Designing a nanobody against a bacterial STAS/SEC14 domain-containing protein

The target was a bacterial STAS/SEC14 domain-containing protein: MTIHKLSFGEITILKPNLAEVIIGSHIEMDLQMVSEYHEFLLTHLDHPFNLLINKIHQYSYTFEAQQHLGTLPQINSMAVVAYNSVTENSTNSLIAIPRAMPWNIQLFKERKTALDWLESIAL

The starting nanobody, numbered sequentially rather than by an antibody scheme: QVQLQESGGGLVQAGGSLRLSCTYSGQISRIYGIGWFRQAPGKERETVATIIRLYGITQYADAVKGRFTISRDNAKDTVYLEMNSLKPEDTAVYYCASMEFRGSRIRATNWGQGTQVTVSS

Folding the sequences together gives this model.
């Protein structure tokens, strides 16, 4: 497993079609960072792929970034690990944004249960 | 691998305009973005403008903001640099390059051979 350090945080390729994403502390994701993130995924993963979004740190998005985040049709499912109520609430607000294609996304309190859910999904 | 070819350079008077074209081919699925760069005699190569494949995000060097426009025609696999209000200081060899991930870093990896732009006073 290789940890890739990017401008916004780290991505670990866990399997050819599964990546773990950790956004850095106090990062404000803008559209340029979202484009870097999405292009990295497209370049480094088999398609379609699943994401484990491990919210260890507090971070935010610009309005424009929120509109484009997670909109790749190559994303099959996302598991989000939220370790406190602030992170859970901010994630629910992000999920509530109207989008053309609904996300297959689920919140978890523990990394292991999030991974188990992702592994139960056939790709 | 990505191959890139510039065209459209030439001699123009100050205040004039030129449009450069960069046509690319090959393994284009690996391209993060396309950049225009320039190198004047005795100076280091510098970034002029970039366009990122996703969302068409553009960035410009301060020296060219408001005068140059980068754009893309995906049907033709071509990126353009529209240069207006040209100054003698814009005289350089202009290169296009593909920007690609090398590991976790984005680098200019494949270069065209360059096209000369000369702006006379």
């Amino acid at each position: 497993m290789t940890i890739h350090k990017l401008s916004f945080g780290e991505i670990t390729i866990l399997k050819p079609n599964l990546a773990e994403v950790i956004i850095g502390s106090h990062i404000e994701m803008d559209l340029q960072m979202v484009s870097e993130y999405h292009e990295f995924l497209l370049t480094h993963l088999d398609h379609p792929f699943n994401l484990l979004i491990n919210k260890i740190h507090q971070y935010s998005y610009t309005f424009e970034a929120q509109q484009h985040l997670g909109t790749l049709p190559q994303i099959n499912s996302m598991a989000v690990v939220a370790y406190n109520s602030v992170t859970e609430n901010s994630t629910n607000s992000l999920i509530a944004i109207p989008r053309a294609m609904p996300w297959n996304i689920q919140l978890f309190k523990e990394r292991k249960t999030a991974l188990d859910w992702l592994e139960s999904i056939a790709l | 691998q990505v191959q890139l070819q510039e065209s459209g350079g030439g001699l123009v008077q100050a205040g004039g305009s030129l449009r450069l074209s960069c046509t690319y081919s090959g393994q284009i699925s690996r391209i993060y973005g396309i950049g225009w760069f320039r190198q004047a005699p005795g100076k280091e190569r510098e970034t002029v403008a970039t366009i990122i494949r996703l969302y068409g995000i553009t960035q410009y060097a301060d020296a060219v903001k408001g005068r140059f426009t980068i754009s893309r025609d995906n049907a033709k696999d071509t990126v353009y640099l529209e240069m207006n209000s040209l100054k003698p200081e814009d005289t350089a060899v202009y290169y296009c390059a593909s920007m690609e991930f090398r590991g976790s870093r984005i680098r200019a990896t494949n270069w065209g051979q360059g096209t000369q732009v000369t702006v006379s006073s």

All structures and effects on binding described here were computed, and none was measured in an experiment.

The first variant carried F101N, in CDR3, and its modelled interaction got much weaker. Binder F101 had rested against target L6, E39, F40 and H44, whereas the asparagine variant could not be placed reliably. A small polar amide was probably a poor substitute for a ring on this partly hydrophobic patch. The starting design remained the template, the best design so far and the basis for the next variant.

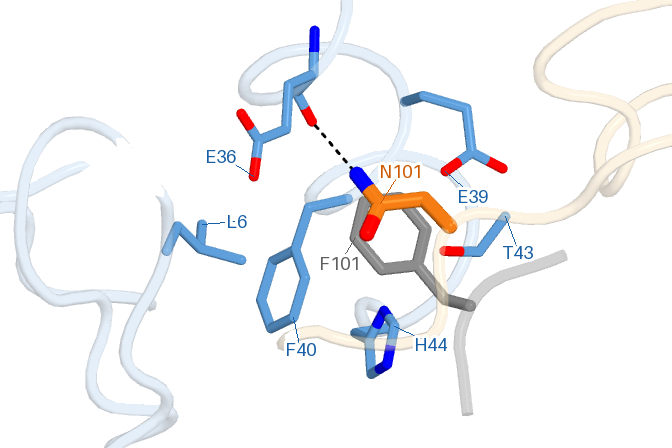
F101N beside target L6, E39, F40 and H44, with the old side chain in gray, the new one in orange and target residues in blue. In every panel, a dashed line is a polar contact in that particular model; the text counts only contacts that most of the models share.

I31T+R53P+F101M changed all three CDRs and was predicted to be severely damaging. In the template, binder I31 had grazed target E39, R53 had formed a salt bridge with it, and F101 had covered the neighboring patch. No dependable binding pose remained. Proline removed a charge and constrained the backbone, while methionine lacked the aromatic ring, so either could have contributed.

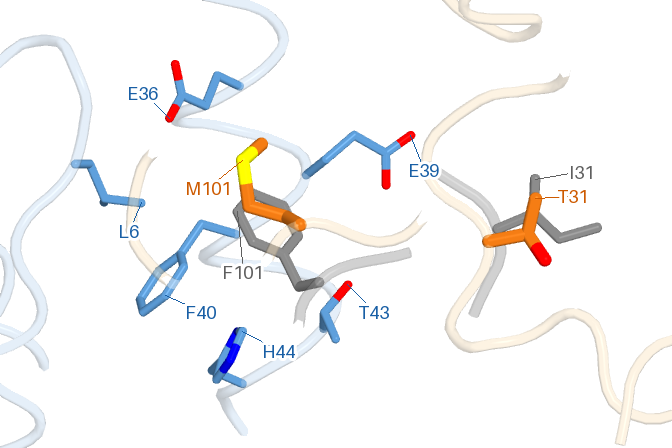
F101M and I31T, overlaid on the template's pose, near target L6, E39, F40 and H44.

With Y32W+R53Y+Y55R, in CDR1 and CDR2, the modelled interaction weakened sharply. Binder Y32 had lain against target E36 and E39, while binder Y55 had contacted target L31, S35 and H68 and hydrogen-bonded to H38. The variant's placement was uncertain, plausibly because it enlarged one ring, replaced another with a flexible cation and removed the salt-bridging arginine all at once.

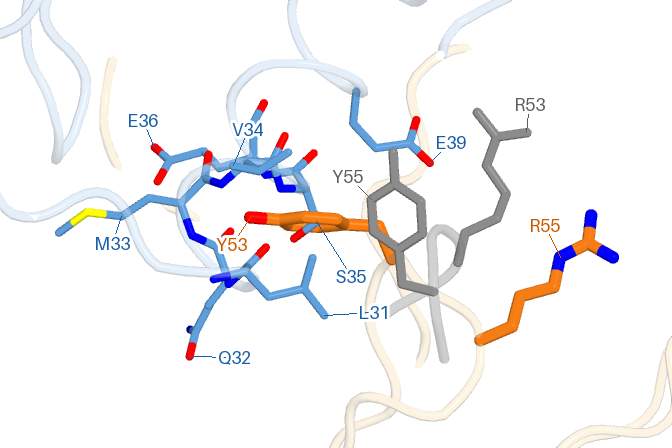
Y55R and R53Y, overlaid on the template's pose, near target L31, S35, E36 and E39.

I52F+R53N+L54I, all in CDR2, was predicted to be highly damaging. Binder I52 had only brushed target Q32 and S35, but binder L54 had sat against the target helix at S35, H38 and E39. The model found no convincing arrangement for the variant. The lost charge at position 53 was a likely cause, although altered branching at 54 could also have mattered.

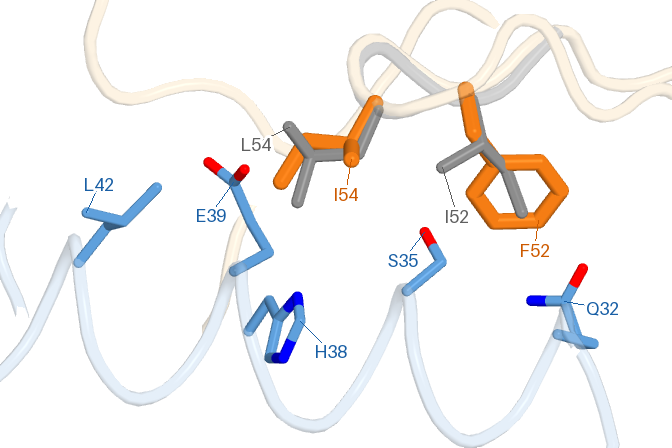
L54I and I52F with target Q32, S35, H38 and E39.

I34V+I52T+I57L, in CDR1 and CDR2, was predicted to be tolerated, with no gain to justify a new template. Binder position 34 made no lasting contact either way, T52 still skimmed target Q32 and S35, and L57 took over the isoleucine's packing against target L31 and Q32. Binder Y32 lost its contact with target E36, and binder Q59 its hydrogen bond to target Q32, which suggested that neither was essential.

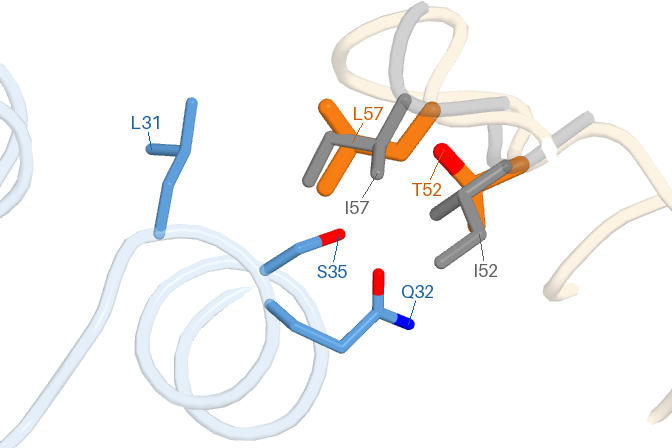
I57L and I52T with target L31, Q32 and S35.

The single mutation F101L made the modelled interaction far weaker. Leucine kept the hydrophobic character, yet the packing against target L6, E39, F40 and H44 gave way to an unreliable pose. Together with the asparagine and methionine variants, this suggested that the patch needed the size and flat face of an aromatic ring.

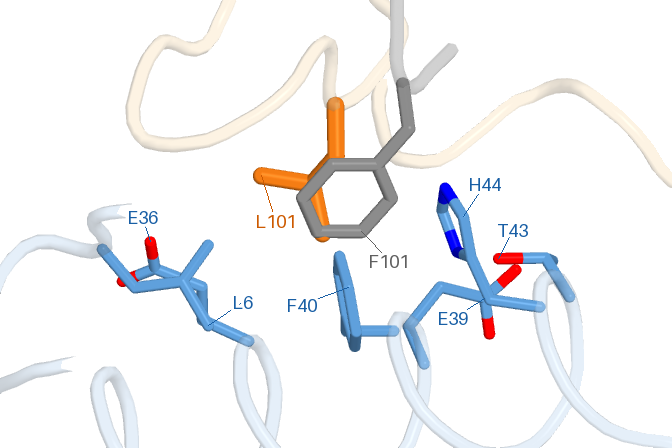
F101L with target L6, E39, F40 and H44.

I52F+I57S+I106V, in CDR2 and CDR3, left the modelled interaction about the same and was not kept. Binder F52 now leaned on target Q32, S57 kept that contact but lost target L31, and the shorter V106 no longer reached target E36. Target Q32 also gained a hydrogen bond from binder Y32, while binder Q59 traded its bond to that residue for packing. These gains may have offset the losses.

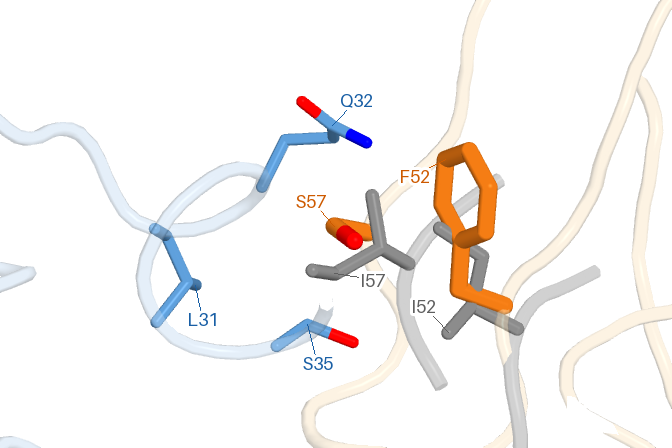
I57S and I52F with target L31, Q32 and S35.

S29P, in CDR1, was predicted to be advantageous, and this variant became the template. Neither serine nor proline touched the target consistently, so contacts did not explain the gain. By restricting the backbone, proline may have held the loop in a suitable shape.

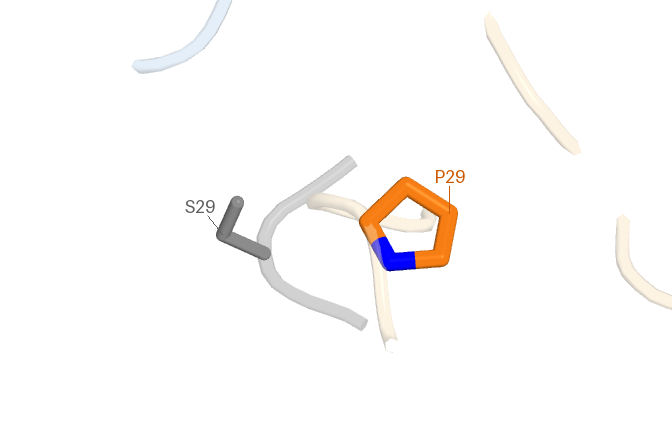
S29P, with no target residue near enough to be drawn.

With E100R+R105K, in CDR3, the modelled interaction got stronger, and both mutations entered the template. Neither position had a stable target contact before or after. Nearby, binder F101 gained packing against target E36, while binder S104 lost its hydrogen bond to the backbone of target K5. A more positive loop might have suited the acidic target E36 and E39, though the mutations were not tested separately.

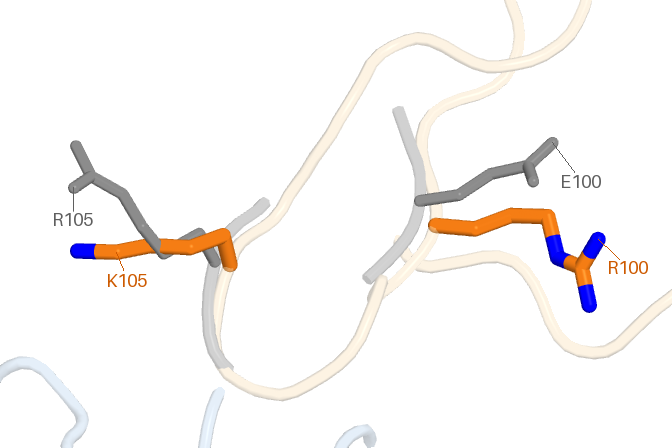
E100R and R105K, with no target residue within drawing range.

I106L, in CDR3, was predicted to be strongly damaging. Binder I106 had made only glancing contact with target E36 in this template, yet the leucine variant had no trustworthy pose. So light a contact did not account for so large an effect.

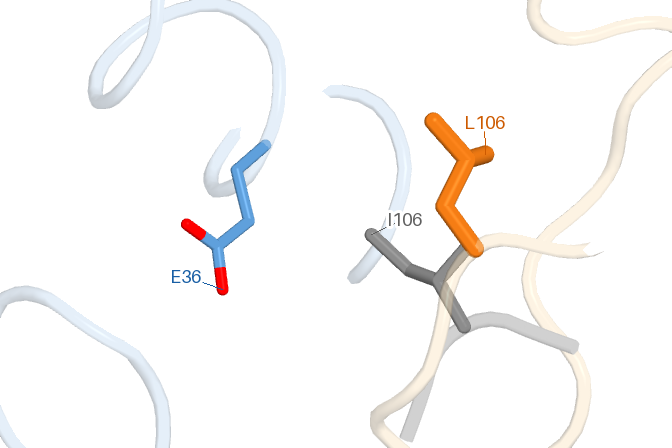
I106L with target E36.

R53Q+I57H, in CDR2, greatly weakened the modelled interaction. Neutral Q53 merely brushed target E39, where arginine had made a salt bridge, and binder H57 kept target Q32 but lost L31. Binder L54 and F101 also lost their contacts with target S35 and E36, respectively. A new salt bridge from binder R30 to target E39 and packing of binder I52 on target S35 apparently could not compensate.

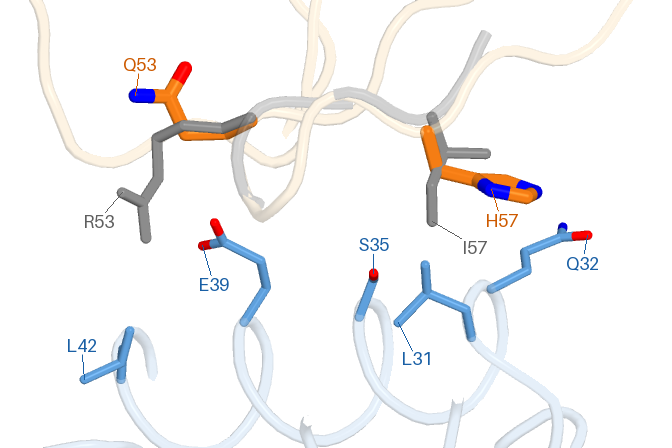
I57H and R53Q with target L31, Q32, S35 and E39.

P29S+R100E restored two starting residues, and the modelled interaction got weaker. Neither position engaged the target steadily in either form, but binder R30 lost its packing on target T43, while binder S104 regained its bond to the target K5 backbone. This pointed to an indirect benefit from P29, R100 or both, and the template kept them.

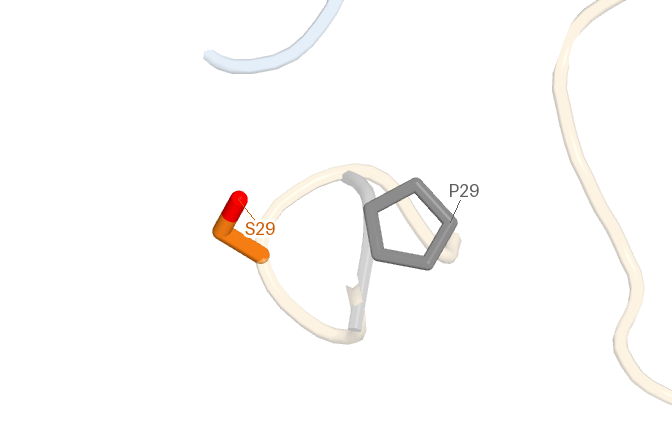
P29S, with the earlier binder overlaid on the new pose and no target residue near enough to be drawn.

R53K+K105R+I106L, in CDR2 and CDR3, was predicted to be very damaging. The template's salt bridge from binder R53 to target E39 could not be followed, because the variant's position was uncertain. Lysine kept the charge but lacked arginine's reach and forked hydrogen-bonding group. However, I106L alone had already been costly, so lysine could not be singled out.

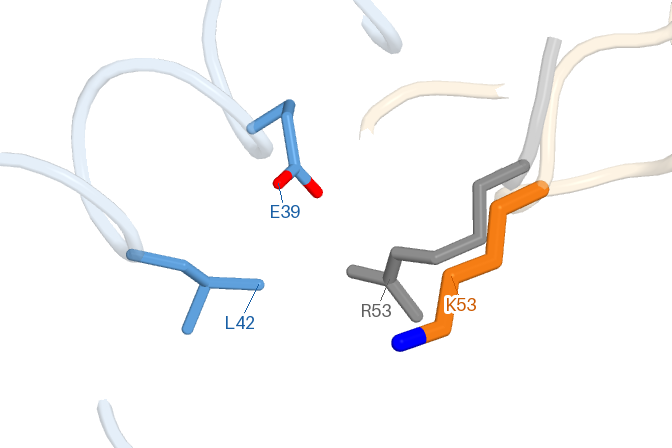
R53K with target E39 and L42.

I106L+R107E+A108Y, in CDR3, strengthened the modelled interaction and was carried into the template. Binder L106 settled against target E36, which isoleucine had only grazed, while positions 107 and 108 still made no persistent contact. Binder Y32 gained packing and a hydrogen bond with target S35, and binder S104 gained a hydrogen bond to target H4. Since I106L alone had been predicted to be damaging, its new neighbors probably changed how the loop presented the leucine.

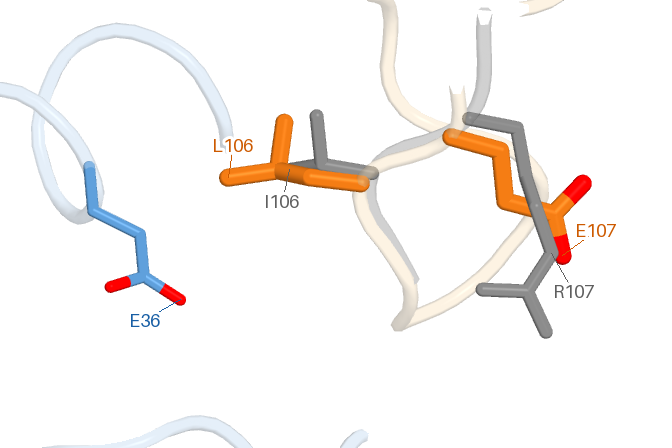
I106L and R107E with target E36.

For R53K+Y55I+I57L, in CDR2, the modelled interaction got much weaker. Binder K53 did not maintain the salt bridge to target E39, suggesting that charge alone was insufficient. Binder I55 still met target L31 and S35, but without the ring and hydroxyl it lost target H68 and the hydrogen bond to H38. Binder L57 retained only target Q32, and target S35 lost its bond to binder Y32 and its contact with binder L54.

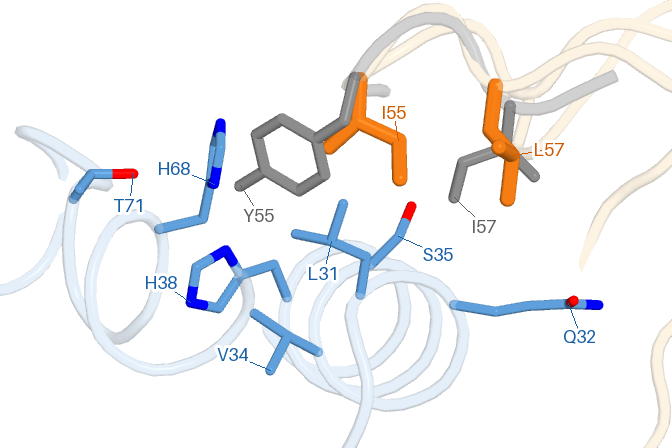
Y55I and I57L with target L31, Q32, S35, H38 and H68.

Y32L+L54P, in CDR1 and CDR2, was predicted to be severely damaging. Binder Y32 had hydrogen-bonded to target S35 and lain along S35, E36 and E39, while binder L54 had covered target S35 and H38. No credible pose emerged. Leucine could not supply the tyrosine's hydrogen bond, and proline may have distorted CDR2.

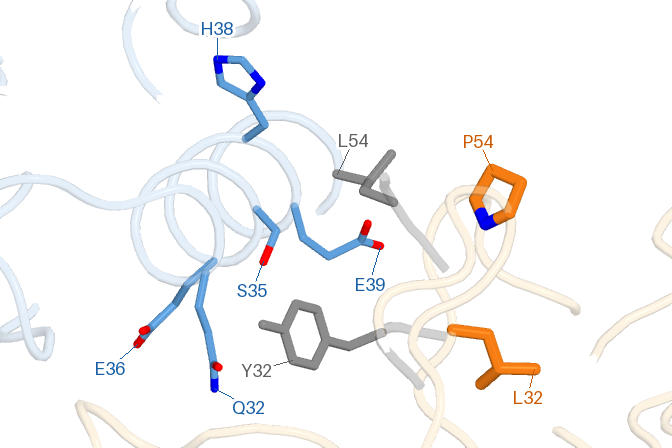
Y32L and L54P, overlaid on the template's pose, near target S35, E36, H38 and E39.

G103S+S104N, in CDR3, made the modelled interaction far weaker. The backbone of binder G103 had hydrogen-bonded to target H44, and binder S104 had both touched and bonded to target H4. The variant could not be positioned with confidence. The loop may have needed glycine's backbone freedom, or lacked room for larger side chains.

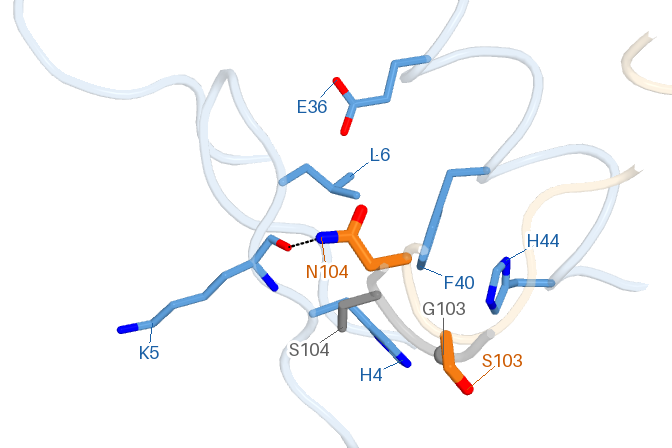
S104N and G103S with target H4, K5, L6 and H44.

The best design overall carried S29P+E100R+R105K+I106L+R107E+A108Y. Its interface was modelled with confidence, and its predicted interaction was much stronger than that of the starting nanobody.

Final sequence: QVQLQESGGGLVQAGGSLRLSCTYSGQIPRIYGIGWFRQAPGKERETVATIIRLYGITQYADAVKGRFTISRDNAKDTVYLEMNSLKPEDTAVYYCASMRFRGSKLEYTNWGQGTQVTVSS

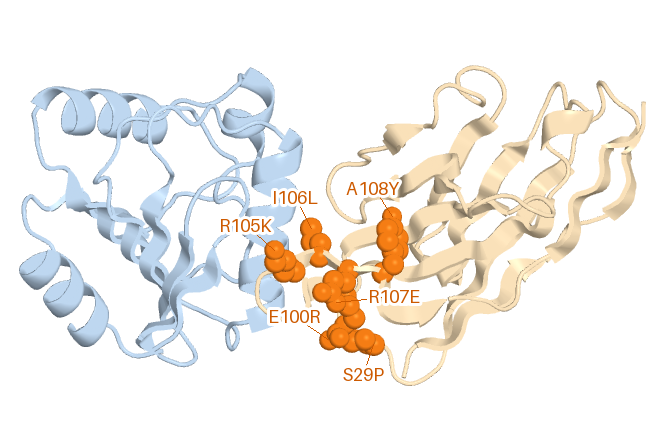
The final complex, with the target in pale blue, the binder in pale orange and side chains that differ from the start as orange spheres.

The predictions favored a binder that kept its central contacts along the target helix from L31 to H44. The clearest preference was for an aromatic ring at binder position 101, against target L6, E39, F40 and H44. Combined mutations also supported, less directly, binder R53 for the salt bridge to target E39, Y32 and Y55 for packing and hydrogen bonds to target S35 and H38, hydrophobic L54 against the helix, and small G103 and S104 beside target H44 and H4. Binder positions 52 and 57, near target Q32, accepted more varied side chains.

The predicted gains came from around this core: proline at binder position 29, R100 with K105, and L106 together with E107 and Y108. The predictions argued against nonaromatic residues at 101, against introducing L106 alone, and against every combination tried that replaced R53, removed either interface tyrosine, put proline into CDR2 or enlarged positions 103 and 104.